Nanobody variants against a bacterial Roadblock/LAMTOR2 domain-containing protein

Target sequence: MAKLDQLIREIQTELGADFLYMEVVGSDGLSIAGANLTSLDVAAVAARLTMVVKLAGKVADKLNLGEVEENLITVDKGYSLMHELGDGSYFVVLGLARDAALGVARMLMKDYSEQLWDAIPR

Starting nanobody, numbered sequentially along its chain: EVQLVESGGGLVQAGESLRLSCAASGSNTPIKRAGWYRQPPGKQREGVAAIKSNGTTYYAESVKGRFAISKANAKNTVYLQMNSLRPEDTAVYYCKVRFDSDYYWGQGTQVTVSS

The predicted pose of the binder on its target:
């Protein structure tokens, strides 16, 4: 838990003002750890987004498109970026400001995914 | 129904190698992602290695450089090559595989590393 919280804080620092929230979520929809600079109930949001992640996977399977690596929801107030970790038992939900540089967020997800997966308590 | 058969565990001396296998049957689709987990005596279960459909691998820091995960899609089998084993690698090792959206656990195989 402490290591996972440290990694989340590192990502928050790297994103600066672009960071809105982050959650590490099990495939059952339960939040493991996170940070939230908004008034949103991010745990409830993460539970709903678990359904999005699962449905995207089913669509990709049905259409024979291969494995989903990322989901992105773009809305007026920002982005919600979802990135699966390791064997897919967990994923990250990363909330970003509308003017955020998605390339930086994607790089951070790639660079941190192994450490995040390793740090999840089981 | 899906069945997972783990094999390759045992007792070895420090510095030796083992190769674990996890063979899946009963699925109409190939393994999408897979992982190896271990539970050391008296400790919480921890992640060891994972592999994605595209071959990208993840490792726990404690095993990086010593262990290698791979899969053979034609055999629906996942492997863990464990080199330079240490007494702290002693644990029950479990495979976990995902077909489509569902996850399945193996029953575990004991690995014991004596000094």

All structures and outcomes here come from computation, and none reflects a measured affinity.

Variant 1. Problem: How does the binder fare with Y58→F + Y103→F, in CDR2 and CDR3? Solution: It scores above the starting design and becomes the current lead. Binder position 58 loses its hydrogen bond to target S113 and packs over a smaller patch, target G86 and E114. Binder F103 lies against target D87, G88 and S89, without the tyrosine's hydrogen bonds to their backbone. Burying hydroxyls can be costly, but the contacts alone do not explain the gain.

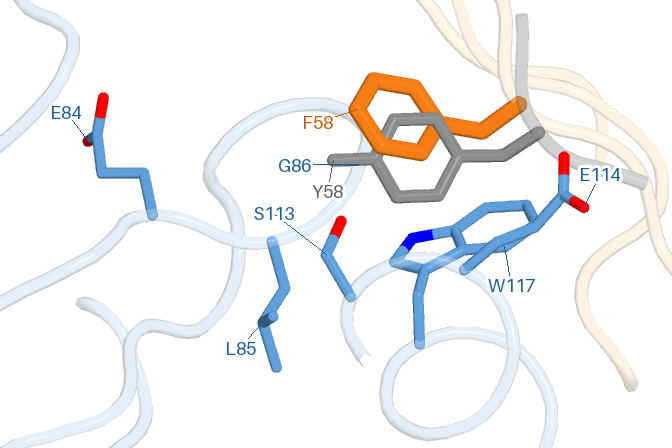
Y58→F beside target G86, S113, E114 and W117, with the old side chain gray, the new one orange and target residues blue. Throughout, dashed lines are the polar contacts of just the one model drawn; the discussion ignores those that don't recur across predictions.

Variant 2. Problem: What follows from R33→N + F58→T, in the binder's CDR1 and CDR2? Solution: The variant underperforms the current lead in silico. Binder R33 formed salt bridges with target E67 and E84, whereas the short, neutral asparagine reaches only D87. Binder T58 leaves target G86 and touches E114 and W117. Losing a positive charge beside acidic residues is a plausible cost, though either replacement could be responsible.

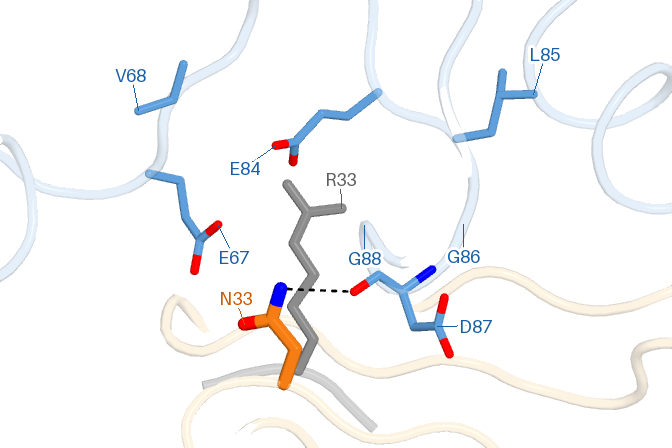
R33→N with target E67, E84, G86 and D87.

Variant 3. Problem: How does R33→K + F58→H at the same binder positions compare? Solution: It scores far below the current lead. No reliable complex is predicted, so the new contacts are unknown. Lysine keeps the charge that faced target E67 and E84, while histidine puts a more polar ring where phenylalanine met target G86. Their effects cannot be separated.

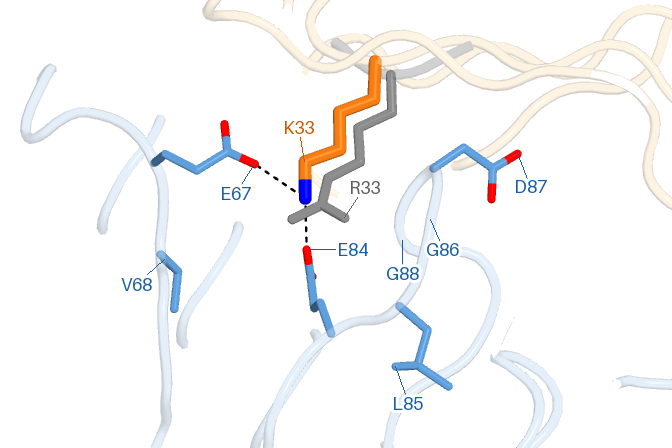
R33→K with target E67, E84, D87 and G88.

Variant 4. Problem: What happens with R33→K + N54→S + F103→W, spread across the binder's three CDRs? Solution: This variant underperforms by a wide margin in silico, and its placement on the target is uncertain. Serine shortens a side chain that touched target E67, and tryptophan enlarges the ring that rested on target D87 through S89. Crowding is conceivable, but no dependable structure shows it.

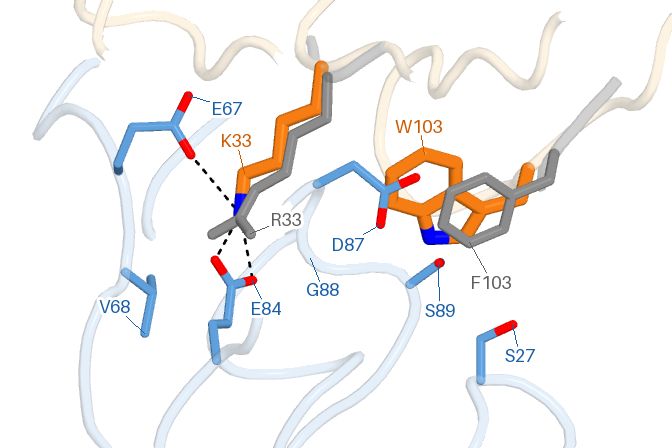
R33→K + F103→W with target E67, E84, D87, G88 and S89.

Variant 5. Problem: Where does R33→K + K52→R + N54→D, in CDR1 and CDR2, leave the binder? Solution: It scores below the current lead. Binder K33 keeps the salt bridges to target E67 and E84, and binder R52 gains hydrogen bonds to the backbone of target E84 and G86. However, binder D54 puts a negative charge beside target E67, where neutral asparagine had rested. Repulsion may outweigh the new bonds.

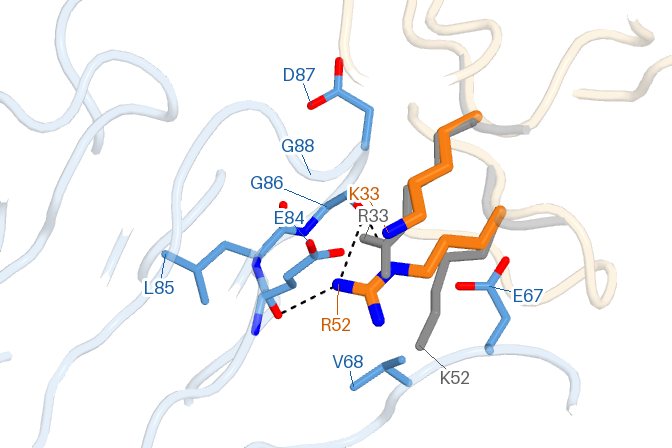
R33→K + K52→R with target E67, E84, G86 and D87.

Variant 6. Problem: What is the effect of K32→Y + R33→N + R98→S, in the binder's CDR1 and CDR3? Solution: The result underperforms the current lead in silico. Binder Y32 only grazes target D61, lysine's former salt-bridge partner. Binder N33 loses the bridges to target E67 and E84, and binder S98 loses the one to E84. Binder K52 now pairs with both glutamates, apparently without making up for so much lost positive charge.

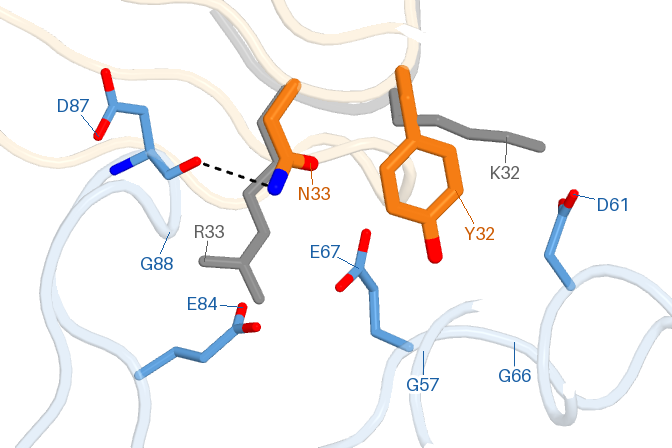
R33→N + K32→Y with target D61, E67, E84 and D87.

Variant 7. Problem: How does the binder do with R33→K + K52→R? Solution: It outperforms the current lead in silico, and both replacements carry forward. Binder K33 bridges target E67 and E84, though it lacks arginine's hydrogen bond to the G86 backbone. Binder R52 still touches target E67 and now also hydrogen-bonds to the backbone of E84 and G86, a role that suits its broad guanidinium group. Variant 5 differs only by N54→D, which singles out that aspartate as harmful.

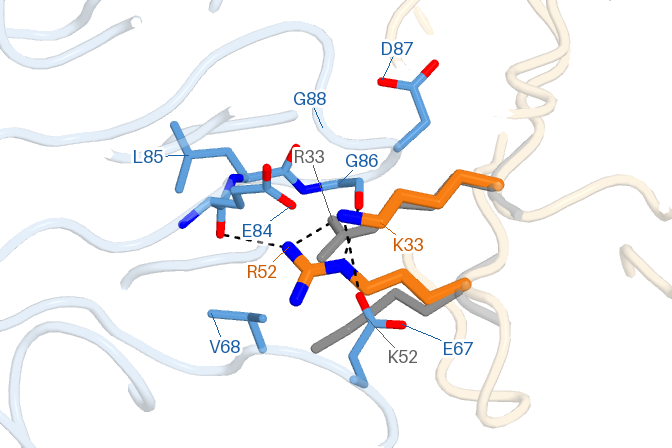
R33→K + K52→R with target E67, E84, G86 and D87.

Variant 8. Problem: What comes of A50→G + R52→G in the binder's CDR2? Solution: The variant scores far below the current lead, with no trustworthy binding arrangement. Binder A50 had nestled against target G86, D87 and W117, and binder R52 had bonded to the target backbone. Glycines remove both side chains and add flexibility, so lost contacts and a looser loop are both possible causes.

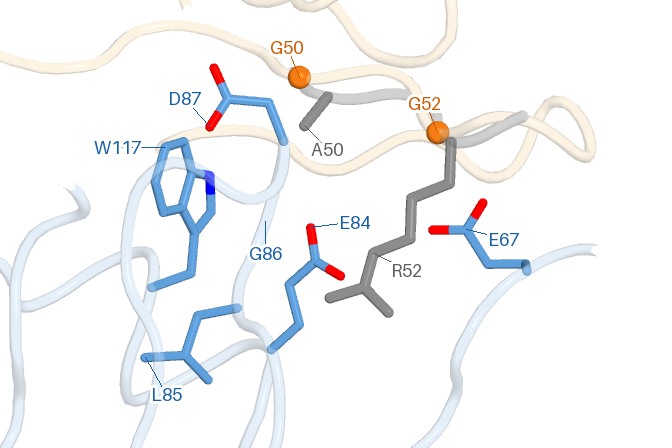
R52→G + A50→G with target E67, E84, G86, D87 and W117.

Variant 9. Problem: How does F58→L + R98→L, in the binder's CDR2 and CDR3, perform? Solution: It underperforms heavily in silico. Binder L58 still touches target G86 and reaches E114, while binder L98 gives up the salt bridge to target E84. Backbone hydrogen bonds from binder Y59 and E61 to target E114 and D118 also vanish. The flat ring at 58 may help seat that stretch against the target helix, though neither replacement is tested alone.

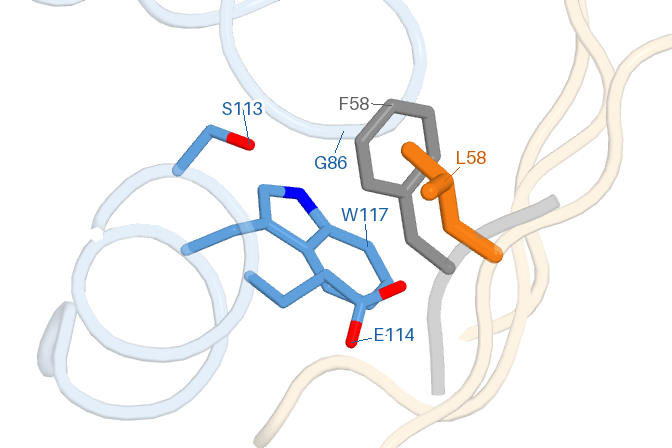
F58→L with target G86, S113, E114 and W117.

Variant 10. Problem: What does K32→N + F58→S, in CDR1 and CDR2, do for the binder? Solution: It scores well below the current lead. Binder N32 hydrogen-bonds to target D61, which lysine had touched, but cannot complement its charge. Binder S58 hardly reaches target G86, and binder R52 loses its hydrogen bond to that glycine's backbone. Serine may be too small to cover the surface that phenylalanine did.

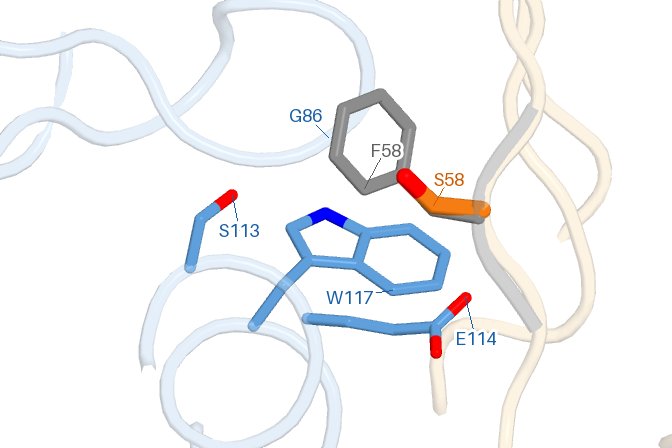
F58→S with target G86, S113, E114 and W117.

Variant 11. Problem: How does the binder respond to F58→T + F103→Y, in CDR2 and CDR3? Solution: Its score falls far below that of the current lead. Binder Y103 regains hydrogen bonds to the backbone of target D87, G88 and S89, but binder T58 leaves target G86 for E114 and W117. The bond from binder Y59 to target E114 disappears, as does the bridge from binder R98 to target E84. Added hydrogen bonds at one spot evidently need not improve the whole interface.

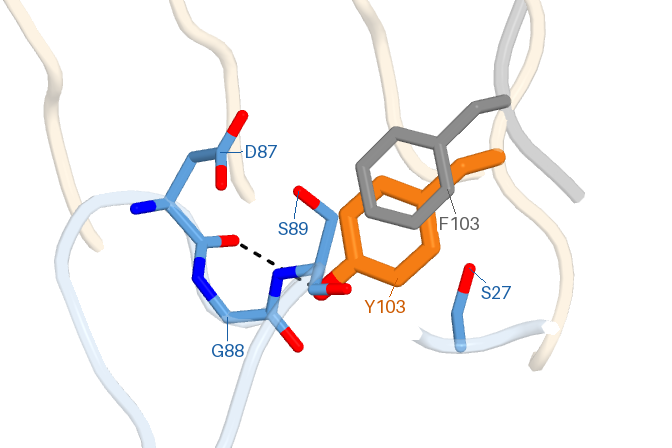
F103→Y with target S27, D87, G88 and S89.

Variant 12. Problem: What results from F58→H + R98→M, in the binder's CDR2 and CDR3? Solution: This pair underperforms the current lead in silico. Binder H58 keeps a ring against target G86, while binder M98 loses the E84 salt bridge and finds no lasting partner. As in variant 9, binder Y59 and E61 lose their backbone bonds to target E114 and D118. Histidine may be an imperfect substitute for phenylalanine, but the cause is not isolated.

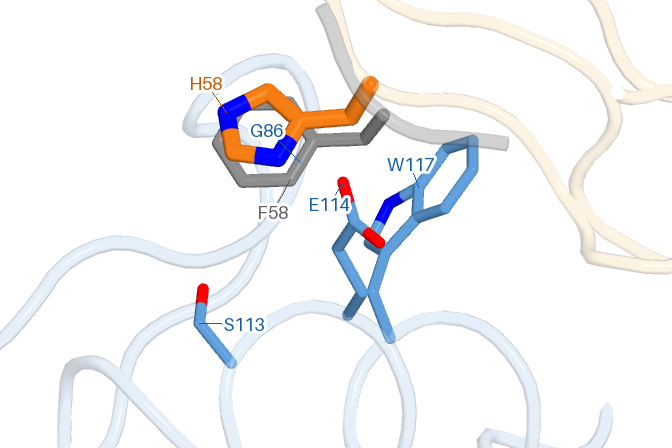
F58→H with target G86, S113, E114 and W117.

Variant 13. Problem: Where does A50→G + F58→L, both in the binder's CDR2, place? Solution: It scores far below the current lead, and the prediction settles on no convincing complex. Both original side chains touched target G86, with the alanine also meeting D87 and W117. Altering them together may undo a close fit around that glycine.

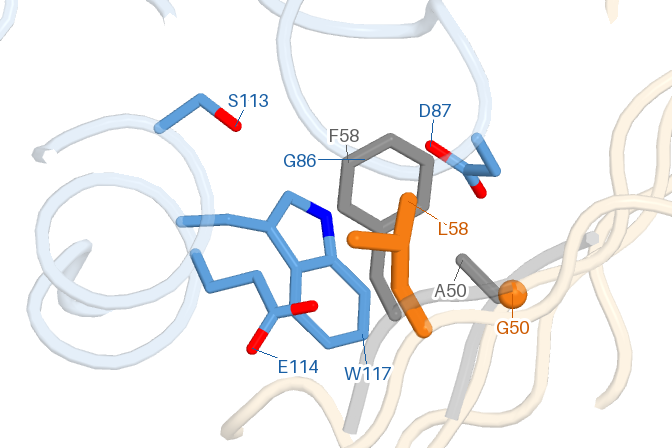
F58→L + A50→G with target G86, D87, E114 and W117.

Variant 14. Problem: How does R52→P + S53→N + S101→T, in the binder's CDR2 and CDR3, turn out? Solution: It greatly underperforms in silico. Proline cannot donate the hydrogen bonds that binder R52 made to the backbone of target E84 and G86. Binder N53 loses serine's hydrogen bond to target E67, and binder N54 also leaves that glutamate. Binder T101 gains packing on target K54 and K58, which seems too little to offset the detachment in CDR2.

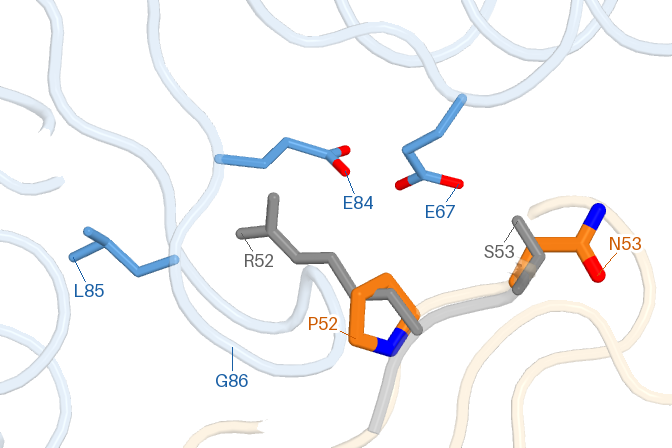
R52→P + S53→N with target E67, E84, L85 and G86.

Variant 15. Problem: What happens to the binder with G35→E + S53→R + F103→A, one in each CDR? Solution: The variant scores far below the current lead and yields no credible docked structure. Glutamate adds bulk and negative charge where binder G35 grazed target D87. Arginine replaces the small serine bonded to target E67, and alanine removes the ring covering target D87 through S89. Any of these could contribute.

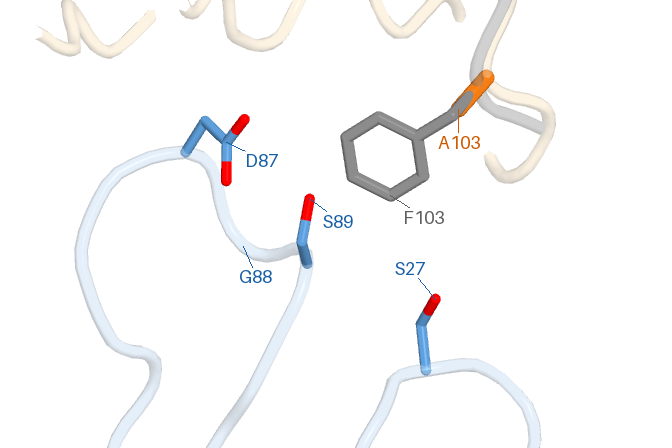
F103→A, laid onto the earlier design's pose, with target S27, D87, G88 and S89.

Variant 16. Problem: How does R98→L + F99→I + S101→E, all in the binder's CDR3, compare? Solution: It outperforms the current lead in silico and takes its place. Binder L98 loses the salt bridge to target E84, and position 99 has no stable target contact before or after. Binder E101 packs against target K58, which serine only brushed, but also lies near the like-charged D61. Binder Y37 gains contact with target W117. These mixed changes do not clearly explain the gain. They do show that the R98 bridge is dispensable here, which points suspicion toward F58→L in variant 9.

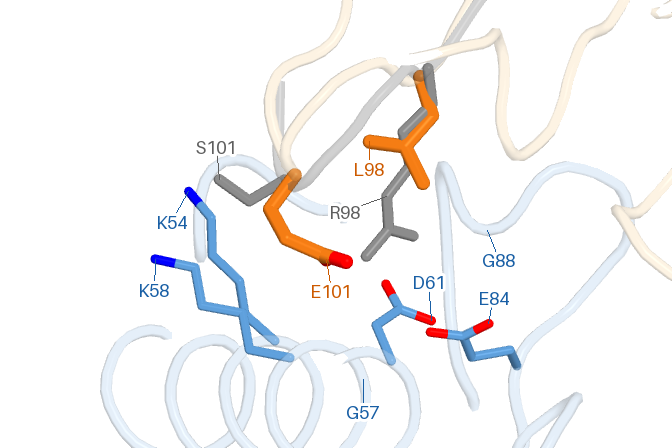
S101→E + R98→L with target K54, K58, D61 and E84.

Variant 16 is the best design overall and scores far above the start, with a confidently predicted interface. It carries R33→K + K52→R + Y58→F + R98→L + F99→I + S101→E + Y103→F.

Final sequence: EVQLVESGGGLVQAGESLRLSCAASGSNTPIKKAGWYRQPPGKQREGVAAIRSNGTTFYAESVKGRFAISKANAKNTVYLQMNSLRPEDTAVYYCKVLIDEDFYWGQGTQVTVSS

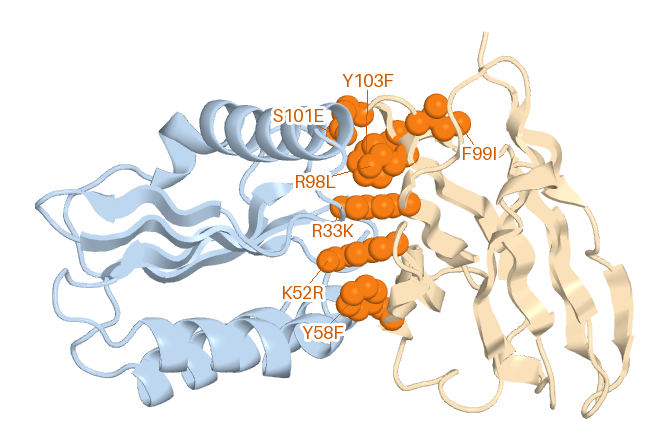
The whole final complex, with the target pale blue, the binder pale orange and side chains that differ from the start as orange spheres.

The predictions favor a binder that meets the target's acidic residues with positive charge and fits closely around its G86 to S89 loop. In the binder, that means K32 facing target D61, K33 bridging E67 and E84, and R52 bonding to the backbone of E84 and G86. Neutral, polar S53 and N54 suit the space beside target E67.

Around the loop, the favored binder side chains are a small alanine at 50 and phenylalanines at 58 and 103, with Y37 and K96 hydrogen-bonding to target D87 and S89. Binder Y59, E61 and K64 hold the target helix at E114 and D118. Position 98 need not be charged, and glutamate is tolerated at 101 beside target K58.

The clearest thing to avoid is aspartate at binder position 54. The predictions also disfavor variants that neutralize 32, 33 or 52, put glycine at 50, or exchange F58 for a smaller or more polar residue, although each of those changes came with other replacements.